# Binder designs against a Nocardiopsis 8-oxo-dGTP diphosphatase

Target, 8-oxo-dGTP diphosphatase from Nocardiopsis: MQDGDGNGWVSLPDGSRRWGLYGAAGLLLYADDMSGTGHVLLQHRAEWTHMGGLWGIPGGARNRDETPLEAAVREFREEVTGDLSEYTVLGVHEHDLSVWRYDTFLVRMPELVPFHPGNSESLEVRWVSLDEAGGLPLLPAFRSAWPQLLAGLGAPSETSGA

Starting minibinder: LPKFKYYLQFKPGKVDVKVVADSLDELIEETEKALKKIGNKRALRVFKRLKPYVKMFFKGDEKEEEFADPKLKLDLGGYKLSLKIERLN

Predicted starting complex, target first:
């Protein structure tokens, strides 16, 4: 057993369990295409698995010595190949269940950087328009949070044309 | 019947507005009242642009059996916004 390793189950009051002794975190990447249409980067789970066919974001359990953002970035780089060197953190959605939490970082990219699956557990990693994303078969926890995530992505930045 | 507290913190520049309310309508009204009292026209203008997204965040909690204390914290270049909804029962 590694000290500070986040591997482990946490029980919720309803009898269900969550993986991650120190919670979990993920990145929701956002970018506009050349027409100004907003997109998010989603992962499509392999259809032959028990949880197959559902969509979510890259993420996983936090280690004790990591910040949630550090965990989210590490998990992204482990699960996805592509250039994650120029990004801006817009904010964070905190889903706190008291005994367990998931932090989703809202991250703006300068463009639709091409990303690909970093392992065989995903069929694809794809930029999906905001309108299309809400209609996909999303992982249940992600689907429940989607309206709040969309609120954060839609909030206007203060730019030169503000 | 579930009961909620609604929290907002809005920090445009050096202004720091904190509101706690028993409803979304009250939260918005009290935030606008506080900004008008401060007299910062830019801050009020920014908040009016934010209002639809503030409403979207809080109305997204209609399926409460999976929420405990969701919070959204944003840093958007010229302002910070923090939203939280808390279930009381």
């Amino acid at each position: 057993m590694q000290d500070g390793d986040g591997n482990g189950w946490v029980s919720l009051p309803d009898g269900s369990r969550r993986w991650g002794l120190y919670g979990a975190a993920g990145l929701l990447l956002y970018a506009d295409d050349m027409s100004g249409t907003g997109h998010v980067l989603l992962q499509h789970r392999a259809e032959w698995t028990h949880m197959g066919g559902l969509w979510g974001i890259p993420g996983g359990a936090r280690n004790r010595d990591e910040t949630p953002l550090e965990a989210a970035v590490r998990e992204f780089r482990e699960e996805v190949t592509g250039d994650l060197s120029e990004y801006t953190v817009l904010g964070v959605h905190e889903h706190d269940l008291s005994v367990w939490r998931y932090d989703t970082f809202l991250v703006r990219m300068p463009e639709l950087v091409p990303f690909h699956p970093g392992n065989s557990e995903s069929l694809e990693v794809r930029w999906v328009s905001l309108d299309e994303a809400g209609g996909l078969p999303l992982l249940p926890a992600f689907r429940s949070a989607w309206p709040q995530l969309l609120a954060g992505l839609g909030a206007p930045s203060e730019t030169s044309g503000a | 019947l579930p009961k909620f507290k609604y929290y907002l913190q809005f920090k445009p520049g050096k202004v720091d507005v904190k509101v706690v309310a028993d409803s979304l309508d009250e939260l918005i009204e009290e935030t606008e009242k506080a900004l008008k009292k401060i007299g910062n026209k830019r801050a009020l203008r920014v908040f009016k642009r934010l209002k639809p997204y503030v409403k979207m965040f809080f109305k997204g909690d209609e399926k409460e059996e999976e929420f405990a204390d969701p919070k959204l914290k944003l840093d958007l270049g010229g302002y910070k916004l923090s939203l939280k909804i808390e279930r009381l029962n």

All structures and binding outcomes here are computed, so experiments might give different results.

## The binder's third strand and its surroundings

Q: The starting design is the first reference. Binder Arg49 rests on target Pro156, Phe67 grazes target His95, Lys73 contacts target Val92 and Glu94, and Leu76 meets target Leu90, Ala155 and Glu158. What does p.Arg49Ile/p.Phe67Gln/p.Lys73Gln/p.Leu76His do?

A: It brings a large predicted loss, with no reliable binding pose. Removing Lys73's salt bridge to target Glu94 may contribute, but no mutation is isolated.

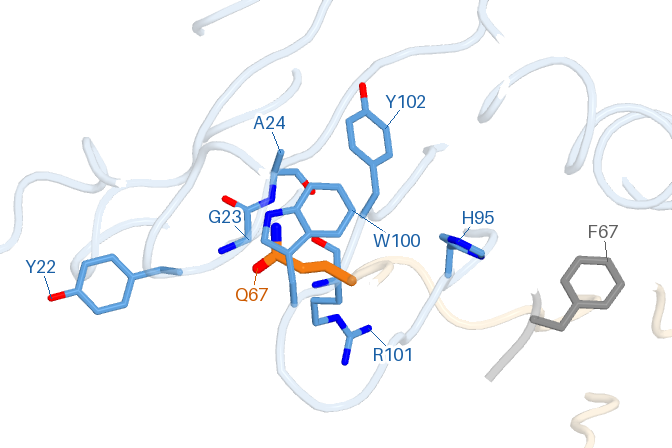
The p.Phe67Gln mutation is overlaid on the reference pose (old side chain gray, new orange), with target residues including Tyr22, His95 and Trp100 in blue. Throughout, dashed lines are the polar contacts of just the one model drawn; the text goes by what most predictions agree on, which may be fewer bonds.

Q: Binder Ser23 has no steady contact, Pro70 brushes target His93, Glu94 and Gln148, and Lys71 and Leu76 form backbone hydrogen bonds with target Glu94 and Glu158, respectively. How does p.Ser23Glu/p.Pro70Ile/p.Lys71Gly/p.Leu76Arg fare?

A: The predicted loss is large. The binder cannot be placed with confidence, so contacts offer no explanation.

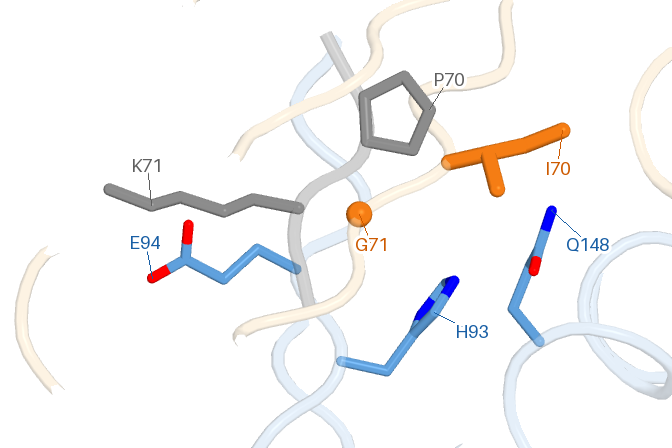
The p.Pro70Ile/p.Lys71Gly mutations appear with target His93, Glu94 and Gln148.

Q: What happens with p.Pro70Ile alone, replacing the proline that skims target His93, Glu94 and Gln148?

A: A large predicted gain makes this the reference. The pose shifts, Ile70 packs against target His93 and His95, and binder Lys71 adds packing against target Glu94. Isoleucine probably suits a strand better than proline while covering more of the histidine rings.

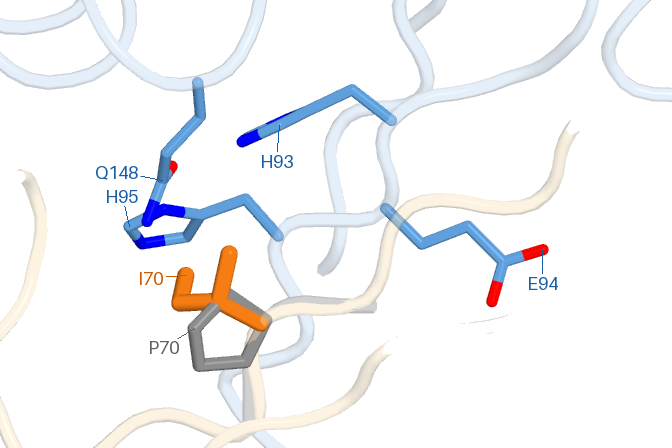
The p.Pro70Ile mutation is shown with target His93, Glu94, His95 and Gln148.

## Helix and loop contacts beside the strand

Q: In a binder loop, Leu76 hydrogen-bonds to target Glu158, backbone to backbone. What follows from p.Leu76Val?

A: A large predicted loss follows. Val76 lies against target Pro156, while binder Tyr53 loses contacts with target Gly154 and Pro156, and binder Glu66 loses its hydrogen bond to target His95. The shorter, beta-branched side chain may reposition this stretch of the target.

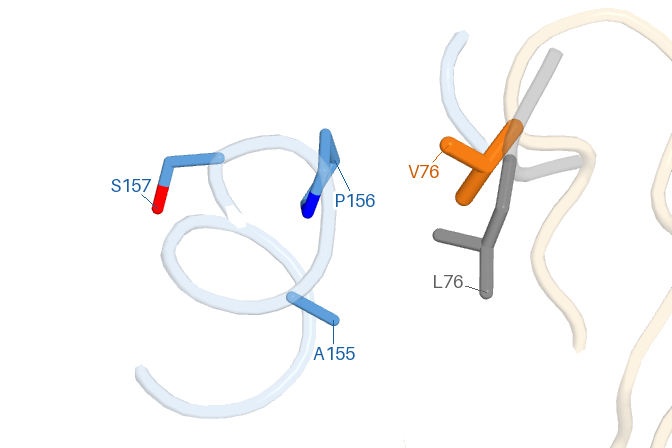
The p.Leu76Val mutation appears beside target Ala155, Pro156 and Ser157.

Q: Binder Arg42 grazes target Glu158, and Arg49 forms a salt bridge with it. Binder Met56 covers target Leu150 and Ala151, and Glu66 engages target Arg18, His95 and Leu97. What about p.Arg42Trp/p.Arg49His/p.Met56Tyr/p.Glu66Pro?

A: This design shows a large predicted loss and lacks a dependable pose. Removed charges, added bulk or a stiffened loop could each contribute.

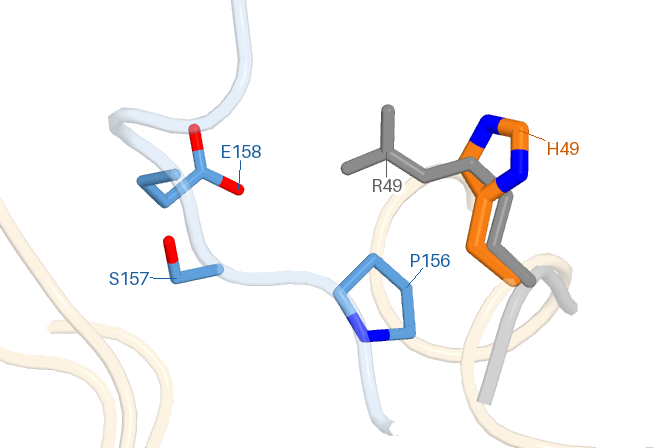
The p.Arg49His mutation is overlaid on the reference pose near target Pro156, Ser157 and Glu158.

Q: Binder Phe67 only brushes target Leu97. How does p.Phe67Thr compare?

A: The prediction is essentially unchanged, and the reference stays. Thr67 skims target Asp96, and binder Glu66 loses its hydrogen bond to target His95. The aromatic ring seems to add little here.

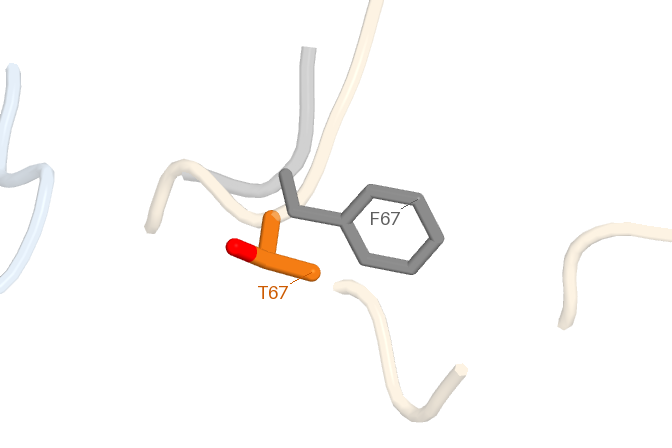
The p.Phe67Thr mutation is shown with no target residue near enough to draw.

Q: On the binder's second helix, Phe57 leans on target Gln148. What is the effect of p.Phe57Tyr?

A: The added hydroxyl causes a large predicted loss and leaves the pose uncertain. The site may lack room or a hydrogen-bond partner for it.

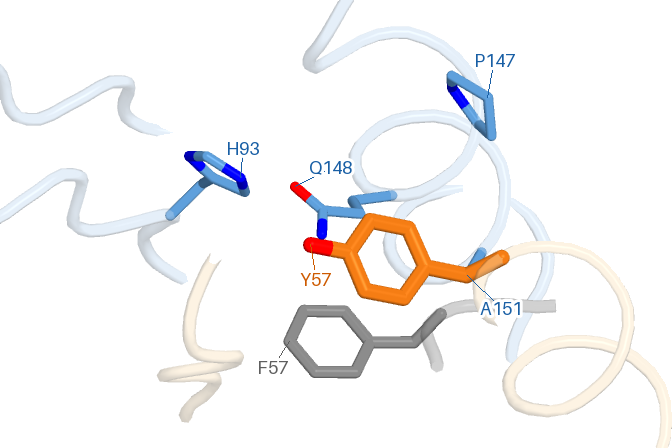
The p.Phe57Tyr mutation is overlaid on the reference pose among target His93, Pro147, Gln148 and Ala151.

## The paired strands and adjoining loops

Q: Binder Lys71 packs against target Glu94 and bonds to its backbone. Where does p.Lys71Met lead?

A: It leads to a large predicted loss. Met71 merely grazes target Val92, and hydrogen bonds vanish from binder Glu66 to target His95 and from binder Leu76 to target Glu158. Methionine may favor a different seating of the strand.

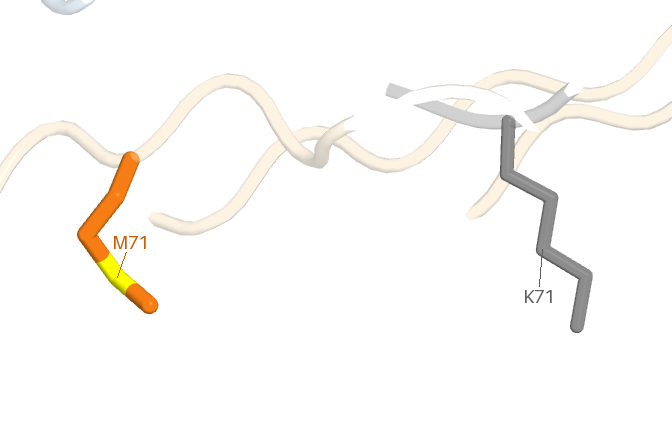
The p.Lys71Met mutation is shown with the old binder overlaid on the new pose and no target residue within drawing range.

Q: Binder Glu64 hydrogen-bonds to target Ser144, Phe67 skims target Leu97, and Asp69 pairs backbones with target Asp96. How does p.Glu64Ser/p.Phe67Asn/p.Asp69Arg perform?

A: It yields a predicted gain and becomes the reference. Arg69 keeps the backbone bond, adds packing and a salt bridge with target Asp96, and hydrogen-bonds to target Ser98. Binder Ser64 and Asn67 make little contact, while binder Phe57 and Glu62 gain bonds to target Gln148 and His95, respectively. Reversing the negative charge beside target Asp96 plausibly helps, though that mutation is not isolated.

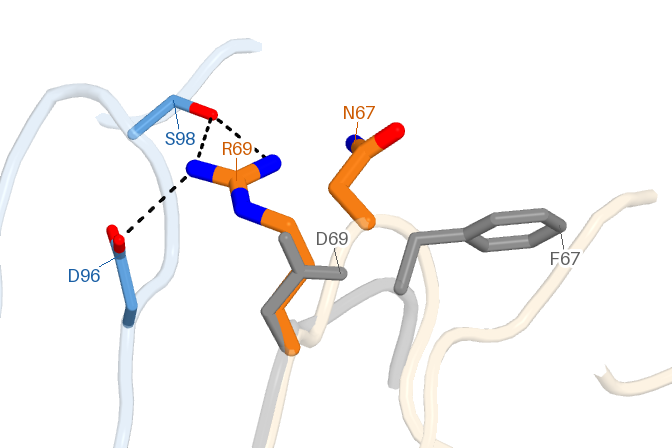
The p.Phe67Asn/p.Asp69Arg mutations appear with target Asp96 and Ser98.

Q: Binder Ser23 and Ser64 lack steady contacts, Lys71 meets target Glu94, and Leu76 touches target Leu90, Ala155, Ser157 and Glu158. What comes of p.Ser23Glu/p.Ser64Asp/p.Lys71Gly/p.Leu76Arg?

A: Predicted binding holds level, and the reference is kept. Binder Glu23 and Asp64 find no steady partner, and Gly71 retains the backbone bond. Arg76 still lies against target Leu90 and bonds to the backbone of target Gly152 and Ala155, perhaps offsetting the contacts it gives up.

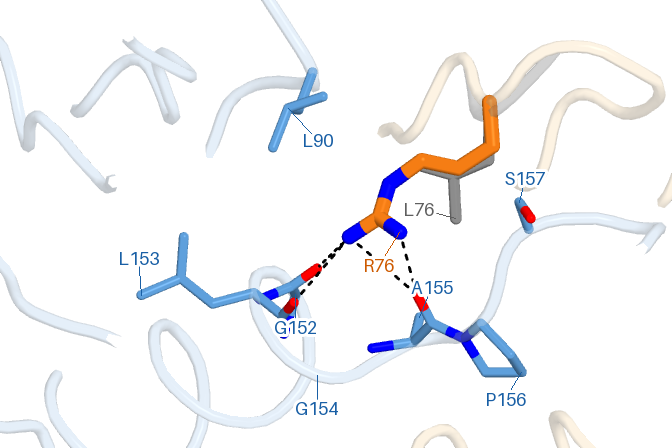
The p.Leu76Arg mutation is shown with target Leu90 and Gly152 through Ser157.

Q: Binder Lys71 contacts target Glu94, Leu72 sits against target His93 and Gly152, Lys73 engages target Val92 and Glu94, and Tyr79 meets target Pro156 and Glu158. What does p.Lys71Arg/p.Leu72Thr/p.Lys73Phe/p.Tyr79Leu produce?

A: The result is a large predicted loss, without a trustworthy pose. Possible causes include reduced packing at binder position 72 and removal of Lys73's salt bridge or Tyr79's hydrogen bond.

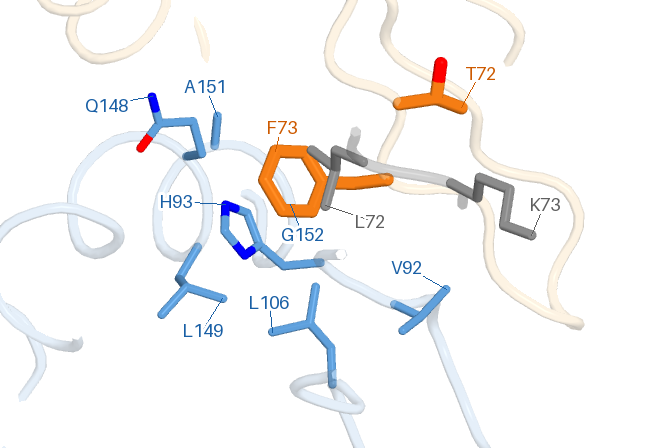
The p.Leu72Thr/p.Lys73Phe mutations appear with target residues including Val92, His93 and Gly152.

Q: Binder Glu65 contacts target Arg18, His95 and Leu97, Lys71 meets target Glu94, and Leu76 reaches target Leu90 and the segment around Ser157. How does p.Glu65Pro/p.Lys71Gly/p.Leu76Arg turn out?

A: There is no clear predicted change, so the reference stands. Pro65 has no steady contact, and binder Glu62 releases target His95 and Ser144. Gly71 keeps its backbone bond, while Arg76's hydrogen bonds to target Gly152 and Ala155 may compensate for what is lost.

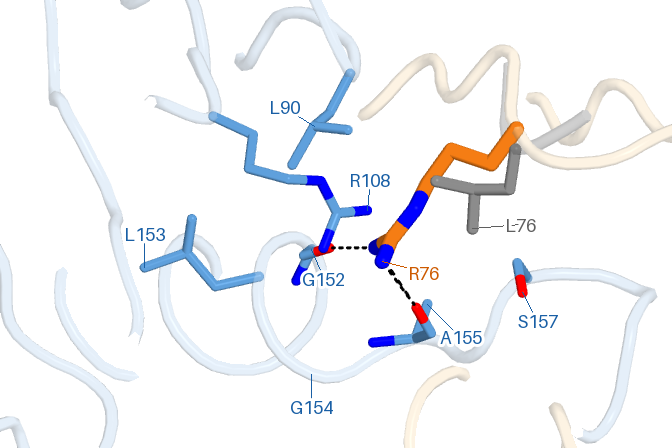
The p.Leu76Arg mutation is shown among target residues including Leu90, Arg108, Gly152 and Ala155.

## Around target Gln148 and His95

Q: Binder Gly60 grazes target Gln148, Asp61 grazes target Ser144, Asn67 skims target Asp96 and Leu97, and Lys71 contacts target Glu94. What results from p.Gly60Ala/p.Asp61Ala/p.Asn67Phe/p.Lys71Gly?

A: With a predicted gain, this design takes over as the reference. Ala60 packs against target Pro147 and Ala61 against target Gln148, while Phe67 makes only light contact and Gly71 preserves the backbone bond. Binder Ser64 also bonds to target Gln148, and Glu66 forms a salt bridge with target Arg18, though near the like-charged target Asp14. The alanines may steady the helix and improve its fit, but their share cannot be separated.

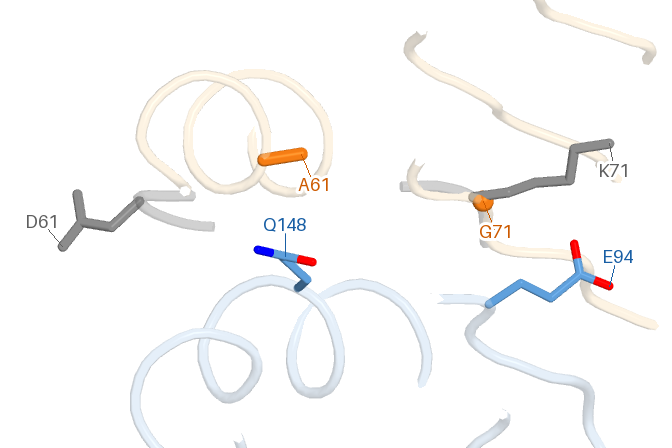
The p.Asp61Ala/p.Lys71Gly mutations appear with target Glu94 and Gln148.

Q: Binder Ile70 nestles against target His93, His95 and Gln148. What does p.Ile70Tyr do?

A: The predicted effect is neutral, and isoleucine stays. Tyr70 keeps that packing and hydrogen-bonds to target His95, but binder Ala61 and Ser64 lose contact with target Gln148, possibly cancelling any benefit.

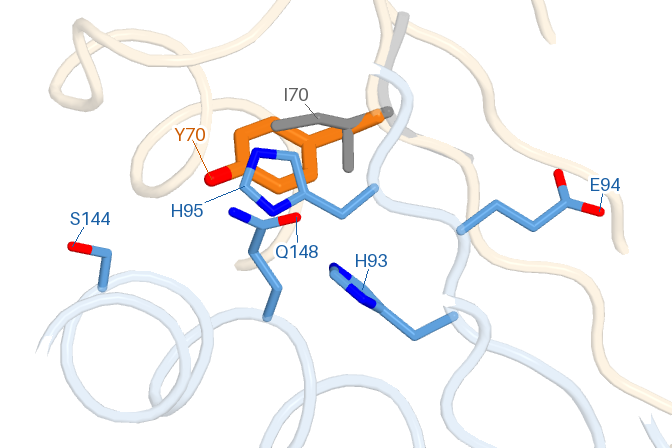
The p.Ile70Tyr mutation is shown with target His93, Glu94, His95, Ser144 and Gln148.

Q: Binder Phe67 lightly touches target His95, Asp96 and Leu97. How does p.Phe67Tyr fare?

A: Neither a predicted gain nor a loss emerges, and the reference remains. Tyr67 makes the same glancing contacts, although binder Ala61 and Ala68 lose packing against target Gln148 and Leu97, respectively. This loop position appears tolerant.

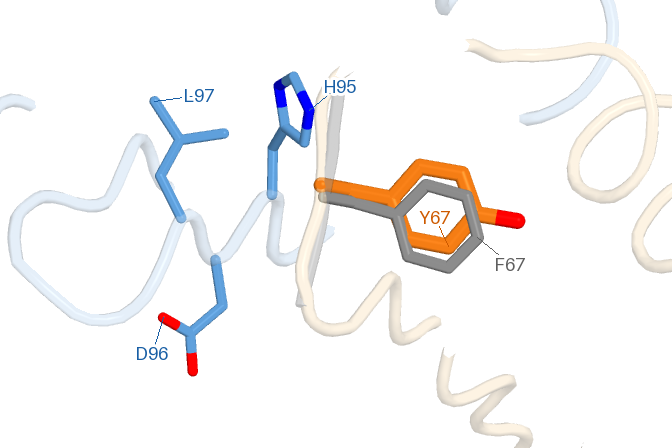
The p.Phe67Tyr mutation appears beside target His95, Asp96 and Leu97.

## The whole interface

The best design, a large predicted gain over the start, carries p.Gly60Ala/p.Asp61Ala/p.Glu64Ser/p.Asp69Arg/p.Pro70Ile/p.Lys71Gly.

Its sequence: LPKFKYYLQFKPGKVDVKVVADSLDELIEETEKALKKIGNKRALRVFKRLKPYVKMFFKAAEKSEEFARIGLKLDLGGYKLSLKIERLN

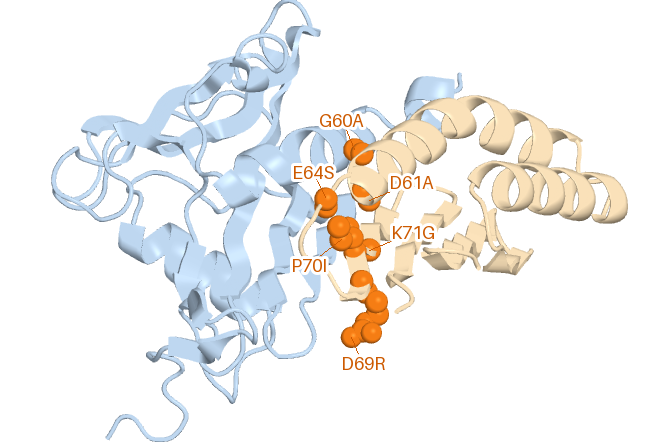
The final complex shows the target in pale blue and the binder in pale orange, with side chains that differ from the start as orange spheres.

The predictions favor a binder strand, residues 68 to 75, whose backbone pairs with target Asp96, Glu94, Val92 and Leu90. The clearest preference is for isoleucine or tyrosine over proline at binder position 70, against target His93 and His95. In the best design, positive Arg69 and Lys73 face acidic target Asp96 and Glu94, while nonpolar Leu72 and Leu74 cover target Gly152.

Alongside, binder Tyr53, Met56 and Phe57 present a largely nonpolar face to the target between Pro147 and Pro156, and binder Tyr79 bonds to the backbone of target Pro156. Small alanines at binder positions 60 and 61 extend that face, though they are supported only in combination.

Binder position 67 accepts varied side chains, and Gly71 and Arg76 are tolerated in some combinations. The predictions argue against tyrosine at binder position 57, methionine at 71 and valine at 76, each costly on its own.